# Varying a nanobody against the sulfur carrier protein ThiS

The target is ThiS from Victivallis vadensis: MKINFNENEYETEAGTTLAAFLAAQKVNTARLILEYNGEVLDPAAELSGIVLNEGDRINAFSLVAGG

The starting nanobody, numbered sequentially like the target: QVQLVESGGGLVQAGDSLRLSCAASGRILDNYAMAWFRQAPGKEREFVAAILWGEDPTYYADSVRGRFTISKDNAKNTVNLRMNSLKSEDTAIYYCAALALIGEDSPPGGNPKNYWGQGTQVTVSS

Here is the predicted structure of the unmutated complex.
């Protein structure tokens, strides 16, 4: 199935979770702002419980310390 | 319990500068980020900029990098967005947010949650 991640198209298997996808992309999960289909998630969201669907949109913004 | 109120929006011309402020009514924990999002008519809300409340890391959307500057004043419990070289595509309702970051430890005594302001309109005419 095809999903959009940070404005780029990716192919992934059916049944892939949001947590598994982010791990596969090696997203830095410290201090992460995560937007899933227009919703900014908080730490209460169970990312391993979110199964991705065809055409889902994911935006991940890591706030990595620069100074 | 945090409430956020944006101010500083208005009508300006392309090339102008504008400064938005976001006042928080309540304690923002050090492991939160303050962020600005915007939503133009007929478009989805998009990320603009973020700053960590307890430190200085900043992040900007590519479309605003180099033109916009996010800053904070912890003593006044405010976050600001200075917008330079404004373009017509910057026209939107700008929302302030206090975001509980994924990957941070939860603060003692509660479930972390995100807080949103009601928004302030910025209109850039040519």
């Amino acid at each position: 199935m095809k999903i959009n991640f940070n404005e780029n198209e990716y192919e992934t298997e059916a049944g892939t979770t949001l947590a598994a996808f982010l791990a596969a992309q090696k997203v830095n999960t410290a201090r992460l702002i995560l937007e899933y289909n227009g919703e900014v998630l908080d730490p209460a969201a169970e990312l391993s419980g979110i199964v991705l669907n065809e055409g889902d949109r994911i935006n991940a913004f890591s706030l990595v310390a620069g100074g | 319990q945090v409430q956020l109120v944006e101010s500083g929006g208005g009508l300006v011309q392309a090339g102008d500068s504008l400064r938005l402020s976001c006042a928080a009514s309540g304690r923002i924990l050090d492991n939160y980020a303050m962020a600005w999002f915007r939503q133009a008519p007929g478009k989805e809300r998009e990320f603009v900029a973020a700053i960590l409340w307890g430190e200085d890391p900043t992040y900007y959307a590519d479309s605003v990098r180099g033109r916009f500057t996010i800053s904070k004043d912890n003593a006044k419990n405010t976050v600001n967005l200075r917008m330079n070289s404004l373009k017509s595509e910057d026209t939107a309702i700008y929302y302030c947010a206090a975001l509980a970051l994924i990957g941070e430890d939860s603060p003692p005594g509660g479930n972390p949650k995100n807080y949103w302001g009601q928004g302030t309109q910025v209109t850039v005419s040519s």

Every structure here is predicted, and every verdict on binding is computed from those structures rather than measured.

## P57Q+G103S

What's the call on P57Q+G103S: keep, cut or indifferent? Cut; predicted binding worsens sharply. The binder's Pro57, in CDR2, only grazes target Leu63 and Ala65, while its Gly103, in CDR3, brushes target Thr29, Ala30 and Arg31. With polar side chains at both positions, the variant cannot be placed reliably, and neither substitution can be singled out. The starting design remains the template, the best design so far.

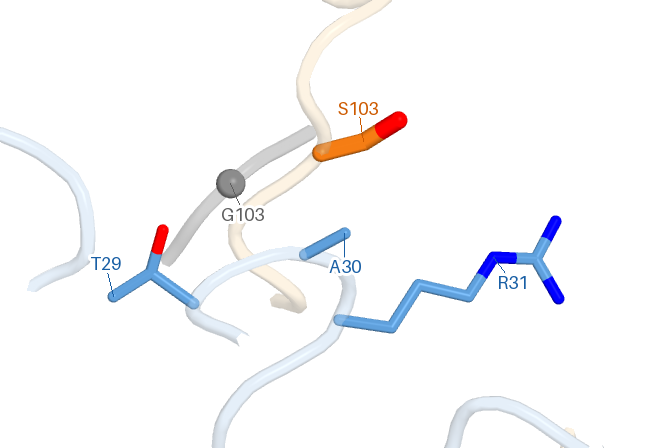
G103S beside target Thr29, Ala30 and Arg31, with the old side chain in gray, the new one in orange and target residues in blue. Only one of the repeated predictions is pictured each time, with dashes for its possible hydrogen bonds; a bond that most other predictions lack is treated as absent in the text.

## L101D+I102L

Briefly: L101D+I102L and binding? The pair is predicted to impair it badly. In the template's CDR3, Leu101 rests against target Arg31, Ile33 and Leu63. Its neighbor Ile102 meets target Leu32, Leu34 and Leu41 and hydrogen bonds backbone to backbone with Arg31 and Leu32. The variant has no dependable pose, perhaps because a charge and a differently branched side chain unsettle this largely hydrophobic patch.

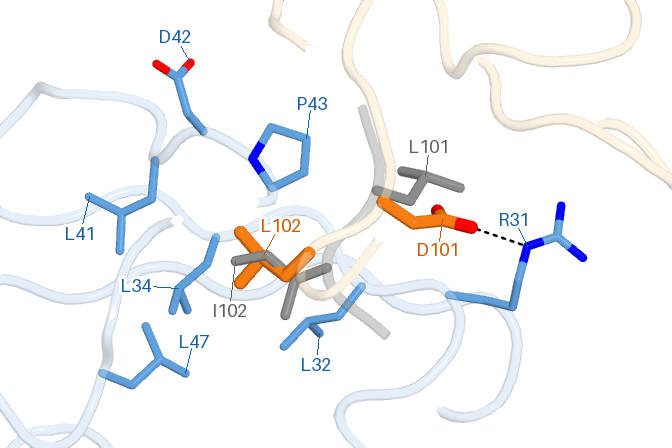
L101D and I102L near target Arg31, Leu32, Leu34 and Leu41.

## P57Y

Does P57Y disrupt the nanobody's association with the target? No, predicted association is promoted. Where proline made glancing contact, the binder's Tyr57 lies against target Leu63 and Val64, probably because its broad ring covers more of this nonpolar stretch. Elsewhere in the binder, Arg45 gains a hydrogen bond to the backbone of target Gly38, Leu101 leaves target Leu63, and Ile102 loses its backbone bond to target Arg31. P57Y joins the template.

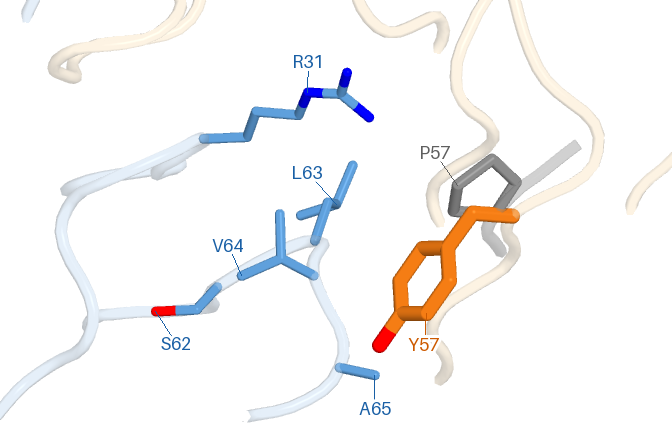
P57Y with target Arg31, Leu63, Val64 and Ala65.

## Y57M+L101D

Is Y57M+L101D expected to enhance or reduce affinity? It is expected to reduce it greatly. The binder gives up both the ring against target Leu63 and Val64 and the leucine against target Arg31 and Ile33, and no credible complex emerges. Asp101 is common to both pairs that have fared this way with a changed residue 101, which makes it a suspect without isolating it.

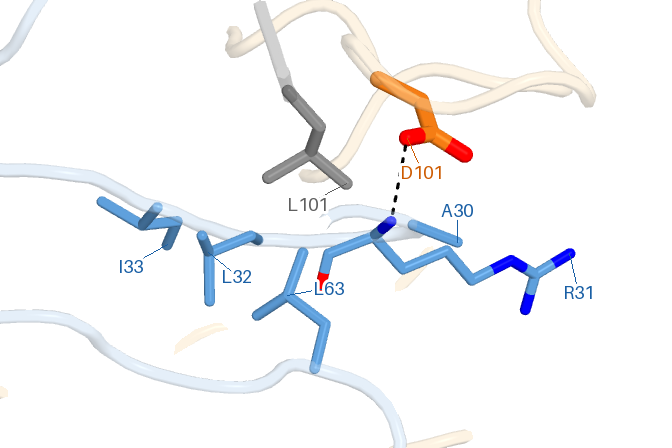
L101D among target Arg31, Leu32, Ile33 and Leu63.

## A50R

Can you tell whether A50R damages the interface? Yes, predicted binding suffers severely. The binder's Ala50, in CDR2, sits just within reach of target Ile33 and Leu63. Arginine leaves the pose uncertain, plausibly because a long, charged side chain has neither room nor a partner between these hydrophobic residues.

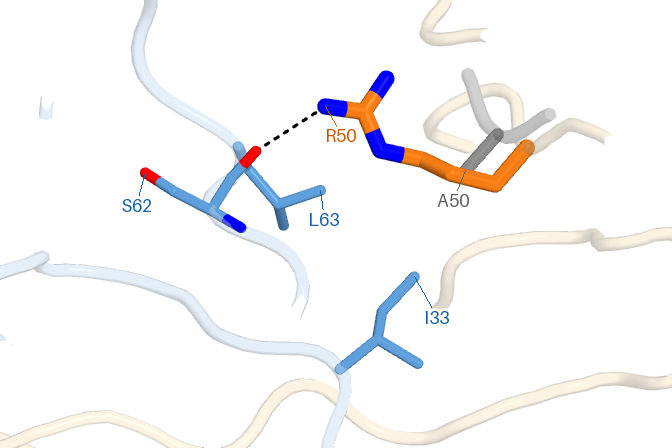
A50R near target Ile33, Ser62 and Leu63.

## L99F

Keep, cut or indifferent on L99F? Cut; modelled binding is far worse. The binder's Leu99, in CDR3, nestles against target Ile33 and Val40. Phenylalanine is also hydrophobic, yet it yields no trustworthy complex, suggesting that a larger, rigid ring does not fit the space.

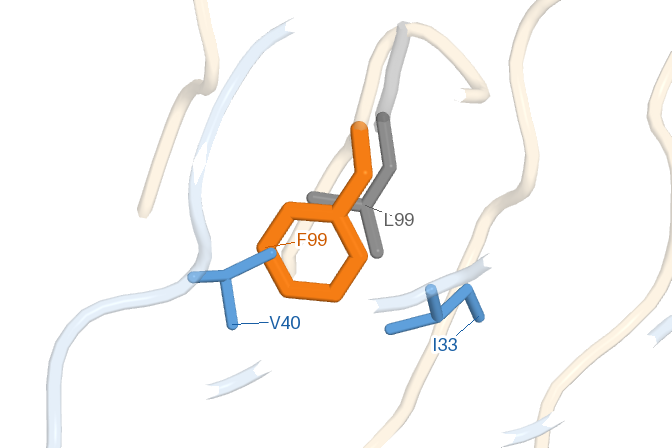
L99F with target Ile33 and Val40.

## A33V

In short, what does A33V do to binding? It impairs it heavily in the prediction. The binder's Ala33, in CDR1, only skims target Leu63. With valine, the nanobody finds no convincing placement. The branch may crowd the target or nearby binder loops, so a light contact need not mean spare room.

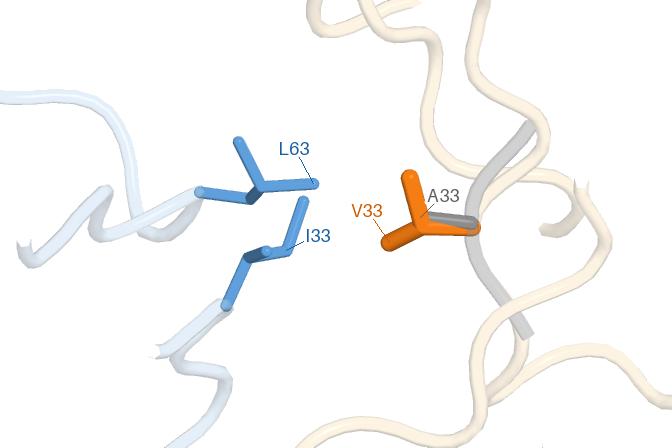
A33V near target Ile33 and Leu63.

## I102S

Does I102S disrupt association with the target? Yes, predicted association is strongly disrupted. The template's Ile102 contacts target Leu32, Leu34, Leu41 and Asp42, with a backbone hydrogen bond to Leu32. Serine keeps only faint contact with target Thr29 through Leu32 and with Pro43, and is probably too small and polar to fill the site. The binder's Tyr57 picks up target Ala65, but its Asn114 loses a hydrogen bond to the backbone of target Val40.

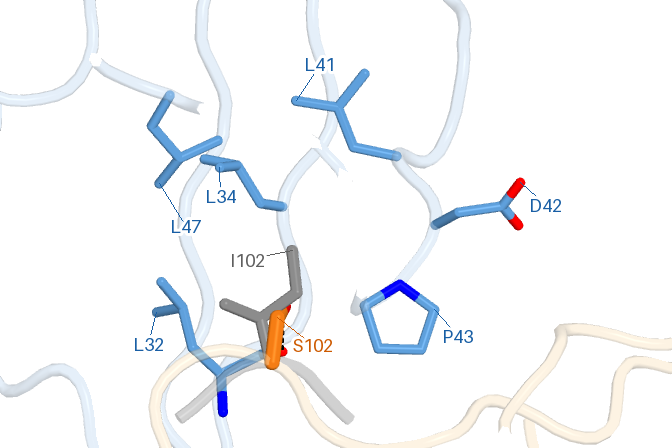
I102S beside target Leu32, Leu34, Leu41 and Asp42.

## Y59A

Should we expect Y59A to raise or lower affinity? It is expected to raise it. The binder's Tyr59, in CDR2, leans on target Phe61, whereas Ala59 meets target Leu63. Removing the ring may let the loop settle differently: the binder's Asp56 gains a backbone hydrogen bond with target Gly66, Tyr57 reaches target Arg31, and Phe47 reaches target Ile33.

The gain comes even though the binder's Glu55 loses its salt bridge to target Arg31, Leu52 leaves target Leu63, and Asn114 loses its bond to target Val40. Y59A is carried forward.

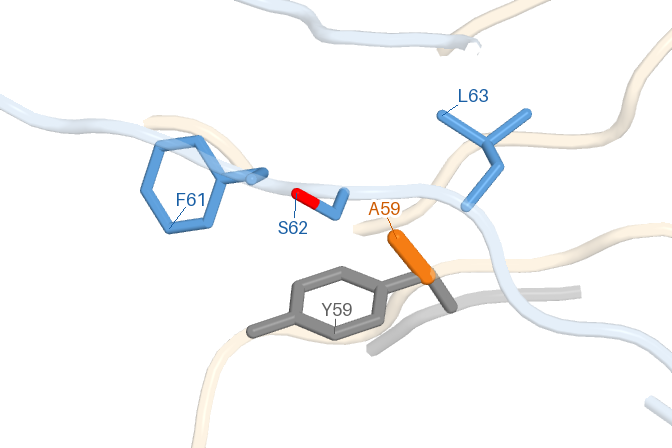
Y59A with target Phe61, Ser62 and Leu63.

## Y57N+L101R

Would you say Y57N+L101R damages the interface? Yes, computed binding suffers a great deal. The binder's Asn57 hydrogen bonds to the backbone of target Leu63 and still touches Leu63 and Val64, but lacks tyrosine's reach to Arg31 and Ala65. The binder's Arg101 abandons target Ile33 and Leu63 and brings a positive charge next to target Arg31, which is likely repulsive. Backbone bonds to target Gly66 and Leu32 also disappear, and the return of the binder's Glu55 salt bridge does not compensate.

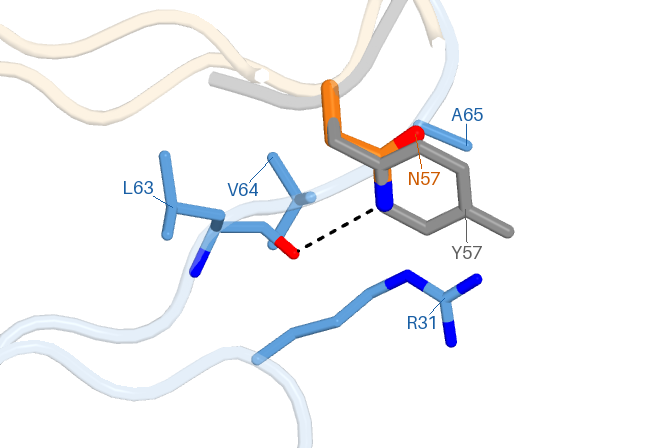
Y57N near target Arg31, Leu63, Val64 and Ala65.

## A50L

What's the verdict on A50L: keep, cut or indifferent? Cut; predicted binding falls steeply. The template's Ala50 now sits against target Leu63, and leucine in its place gives no reliable pose. Since an uncharged side chain fares as poorly as arginine, size looks like the shared problem.

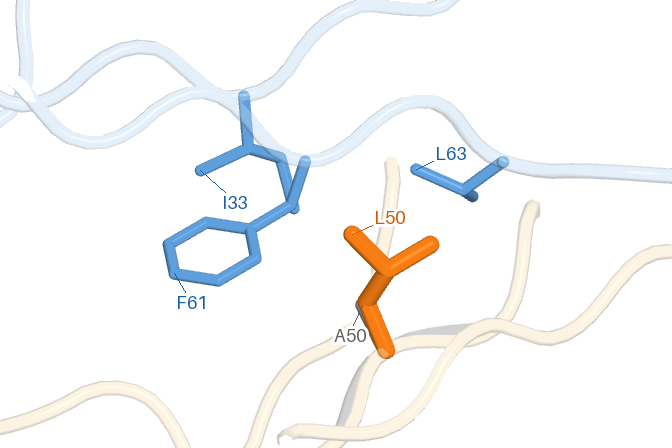
A50L, laid onto the earlier design's pose, near target Ile33, Phe61 and Leu63.

## Y57P

Briefly: Y57P and binding? It impairs predicted binding. The restored proline still contacts target Leu63, Val64 and Ala65 but misses Arg31, and the binder's Asp56 loses its backbone bond with target Gly66. Although the binder's Glu55 regains its salt bridge to Arg31, tyrosine again comes out ahead, probably through its wider reach, and stays in the template.

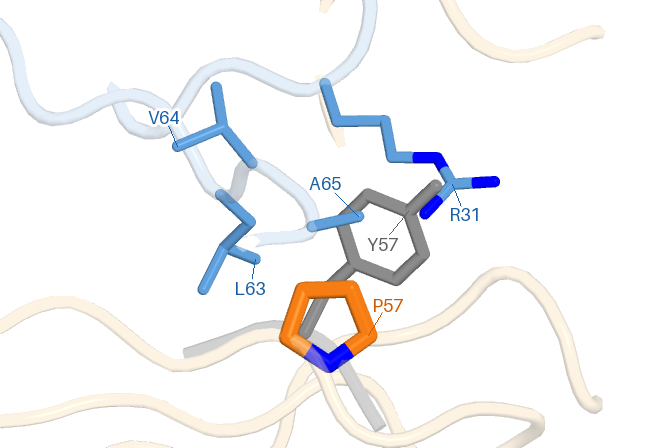
Y57P with target Arg31, Leu63, Val64 and Ala65.

## T58I+G103F

Does T58I+G103F disrupt association? No, the modelled association is promoted. In CDR2, Ile58 keeps threonine's backbone hydrogen bond with target Val64 and adds contact with Gly67. In CDR3, Gly103 hardly reached target Thr29, while Phe103 lies against target Arg31, whose long, flat-ended side chain can suit an aromatic ring.

The binder's Ile102 gains target Pro43 but loses its backbone bond to Leu32. Its Leu101 leaves target Ile33, and its Arg45 releases target Gly38. Both substitutions enter the template, and the credit cannot be divided.

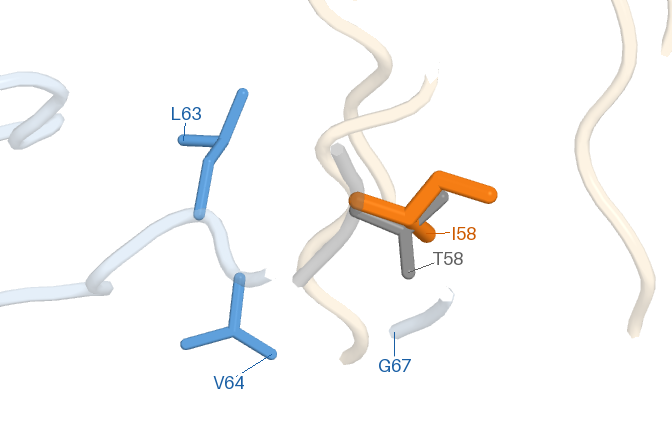
T58I beside target Leu63, Val64 and Gly67.

## D56M

Is D56M expected to be affinity-enhancing or affinity-reducing? Reducing, and by a wide predicted margin. At this CDR2 position, aspartate and methionine make the same backbone hydrogen bond with target Gly66, so the contacts do not explain the drop. Aspartate may help shape the binder's own loop.

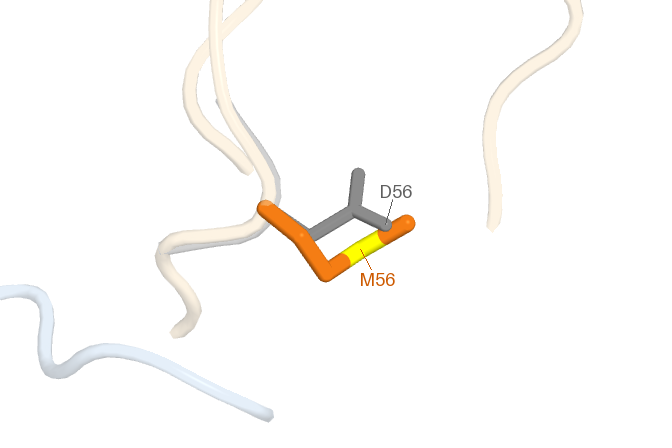
D56M, with no target residue close enough to be drawn.

## A50T+L101V

Can you say whether A50T+L101V harms the interface? Yes, binding is predicted to suffer greatly. The binder's Thr50 presses on target Ile33 and Leu63, which alanine only grazed, and Val101 adds target Leu32 to leucine's contact with Arg31. The binder's Ile102 regains target Leu34 and its backbone bond to Leu32, while Phe47 loses target Ile33. These added contacts do not account for the result. Crowding at position 50 would fit the earlier variants, though valine may contribute.

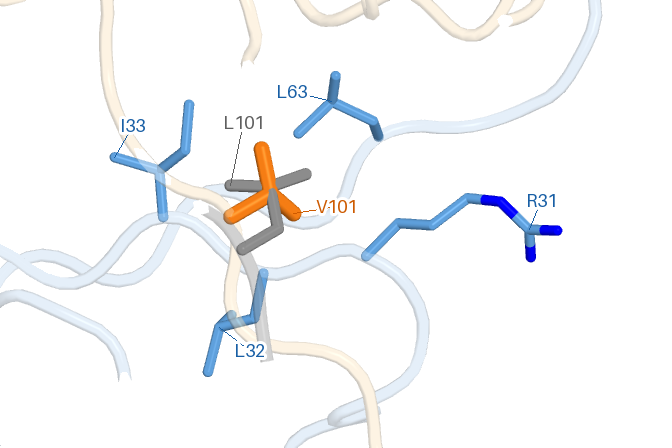
L101V among target Arg31, Leu32, Ile33 and Leu63.

## Y57F+L101F

Keep, cut or indifferent on Y57F+L101F? Cut; computed binding is much worse. The binder's Phe57 retains tyrosine's contacts with target Arg31, Leu63, Val64 and Ala65, and Phe101 extends beyond Arg31 to target Leu32 and Leu63. No lost contact explains this. The missing hydroxyl at 57 or the extra bulk at 101 could be responsible.

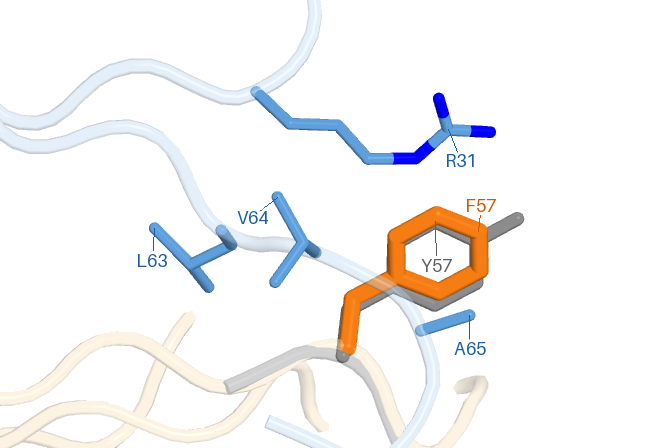
Y57F with target Arg31, Leu63, Val64 and Ala65.

## I58V+F103L

What does I58V+F103L do to binding? Essentially nothing, in the prediction. The binder's Val58 preserves the backbone bond with target Val64 and the contact with Gly67. Leu103 only brushes target Ala30 and Arg31, where phenylalanine lay snugly, and the binder's Arg45 recovers its bond to target Gly38. Smaller hydrophobic residues seem tolerated as a pair, and the template stays as it is.

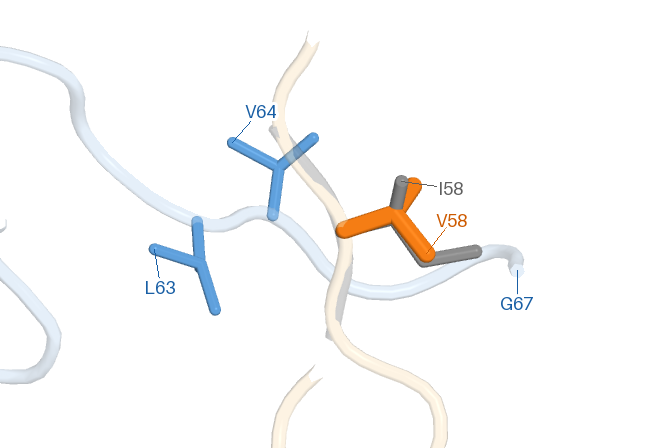
I58V near target Leu63, Val64 and Gly67.

## What this target wants from a binder

The best design carries P57Y+T58I+Y59A+G103F. Its modelled interface is confident, and it is predicted to bind far better than the starting nanobody.

Its sequence is: QVQLVESGGGLVQAGDSLRLSCAASGRILDNYAMAWFRQAPGKEREFVAAILWGEDYIAYADSVRGRFTISKDNAKNTVNLRMNSLKSEDTAIYYCAALALIFEDSPPGGNPKNYWGQGTQVTVSS

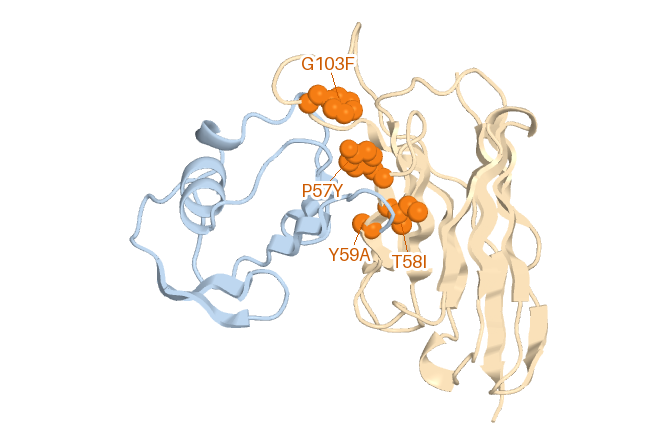
The final complex, with the target in pale blue, the binder in pale orange and side chains that differ from the start as orange spheres.

The predictions favor a CDR2 that follows the target's tail from Leu63 to Gly67. That means tyrosine at binder position 57, a small alanine at 59, and Asp56 beside isoleucine or valine at 58, these last two positions bonding through their backbones to target Gly66 and Val64.

In CDR3 they favor hydrophobic side chains of particular shapes: Leu99 against target Ile33 and Val40, Leu101 against Arg31, and Ile102 against Pro43 with a backbone bond to Arg31. Phenylalanine or leucine serves at 103, though both were tried only alongside a change at 58. The unvaried framework supports these loops, with binder Phe37 and Trp116 on target Val40, Phe47 on target Ile33 and Phe61, and Glu44 in a salt bridge with target Arg57.

The predictions argue against enlarging the binder's Ala33 or Ala50, and against phenylalanine at 99, serine at 102 or methionine at 56. Every variant replacing Leu101 also scores far worse, although each carries a second substitution. Overall, close nonpolar fit appears to matter more than added bulk or a salt bridge to target Arg31.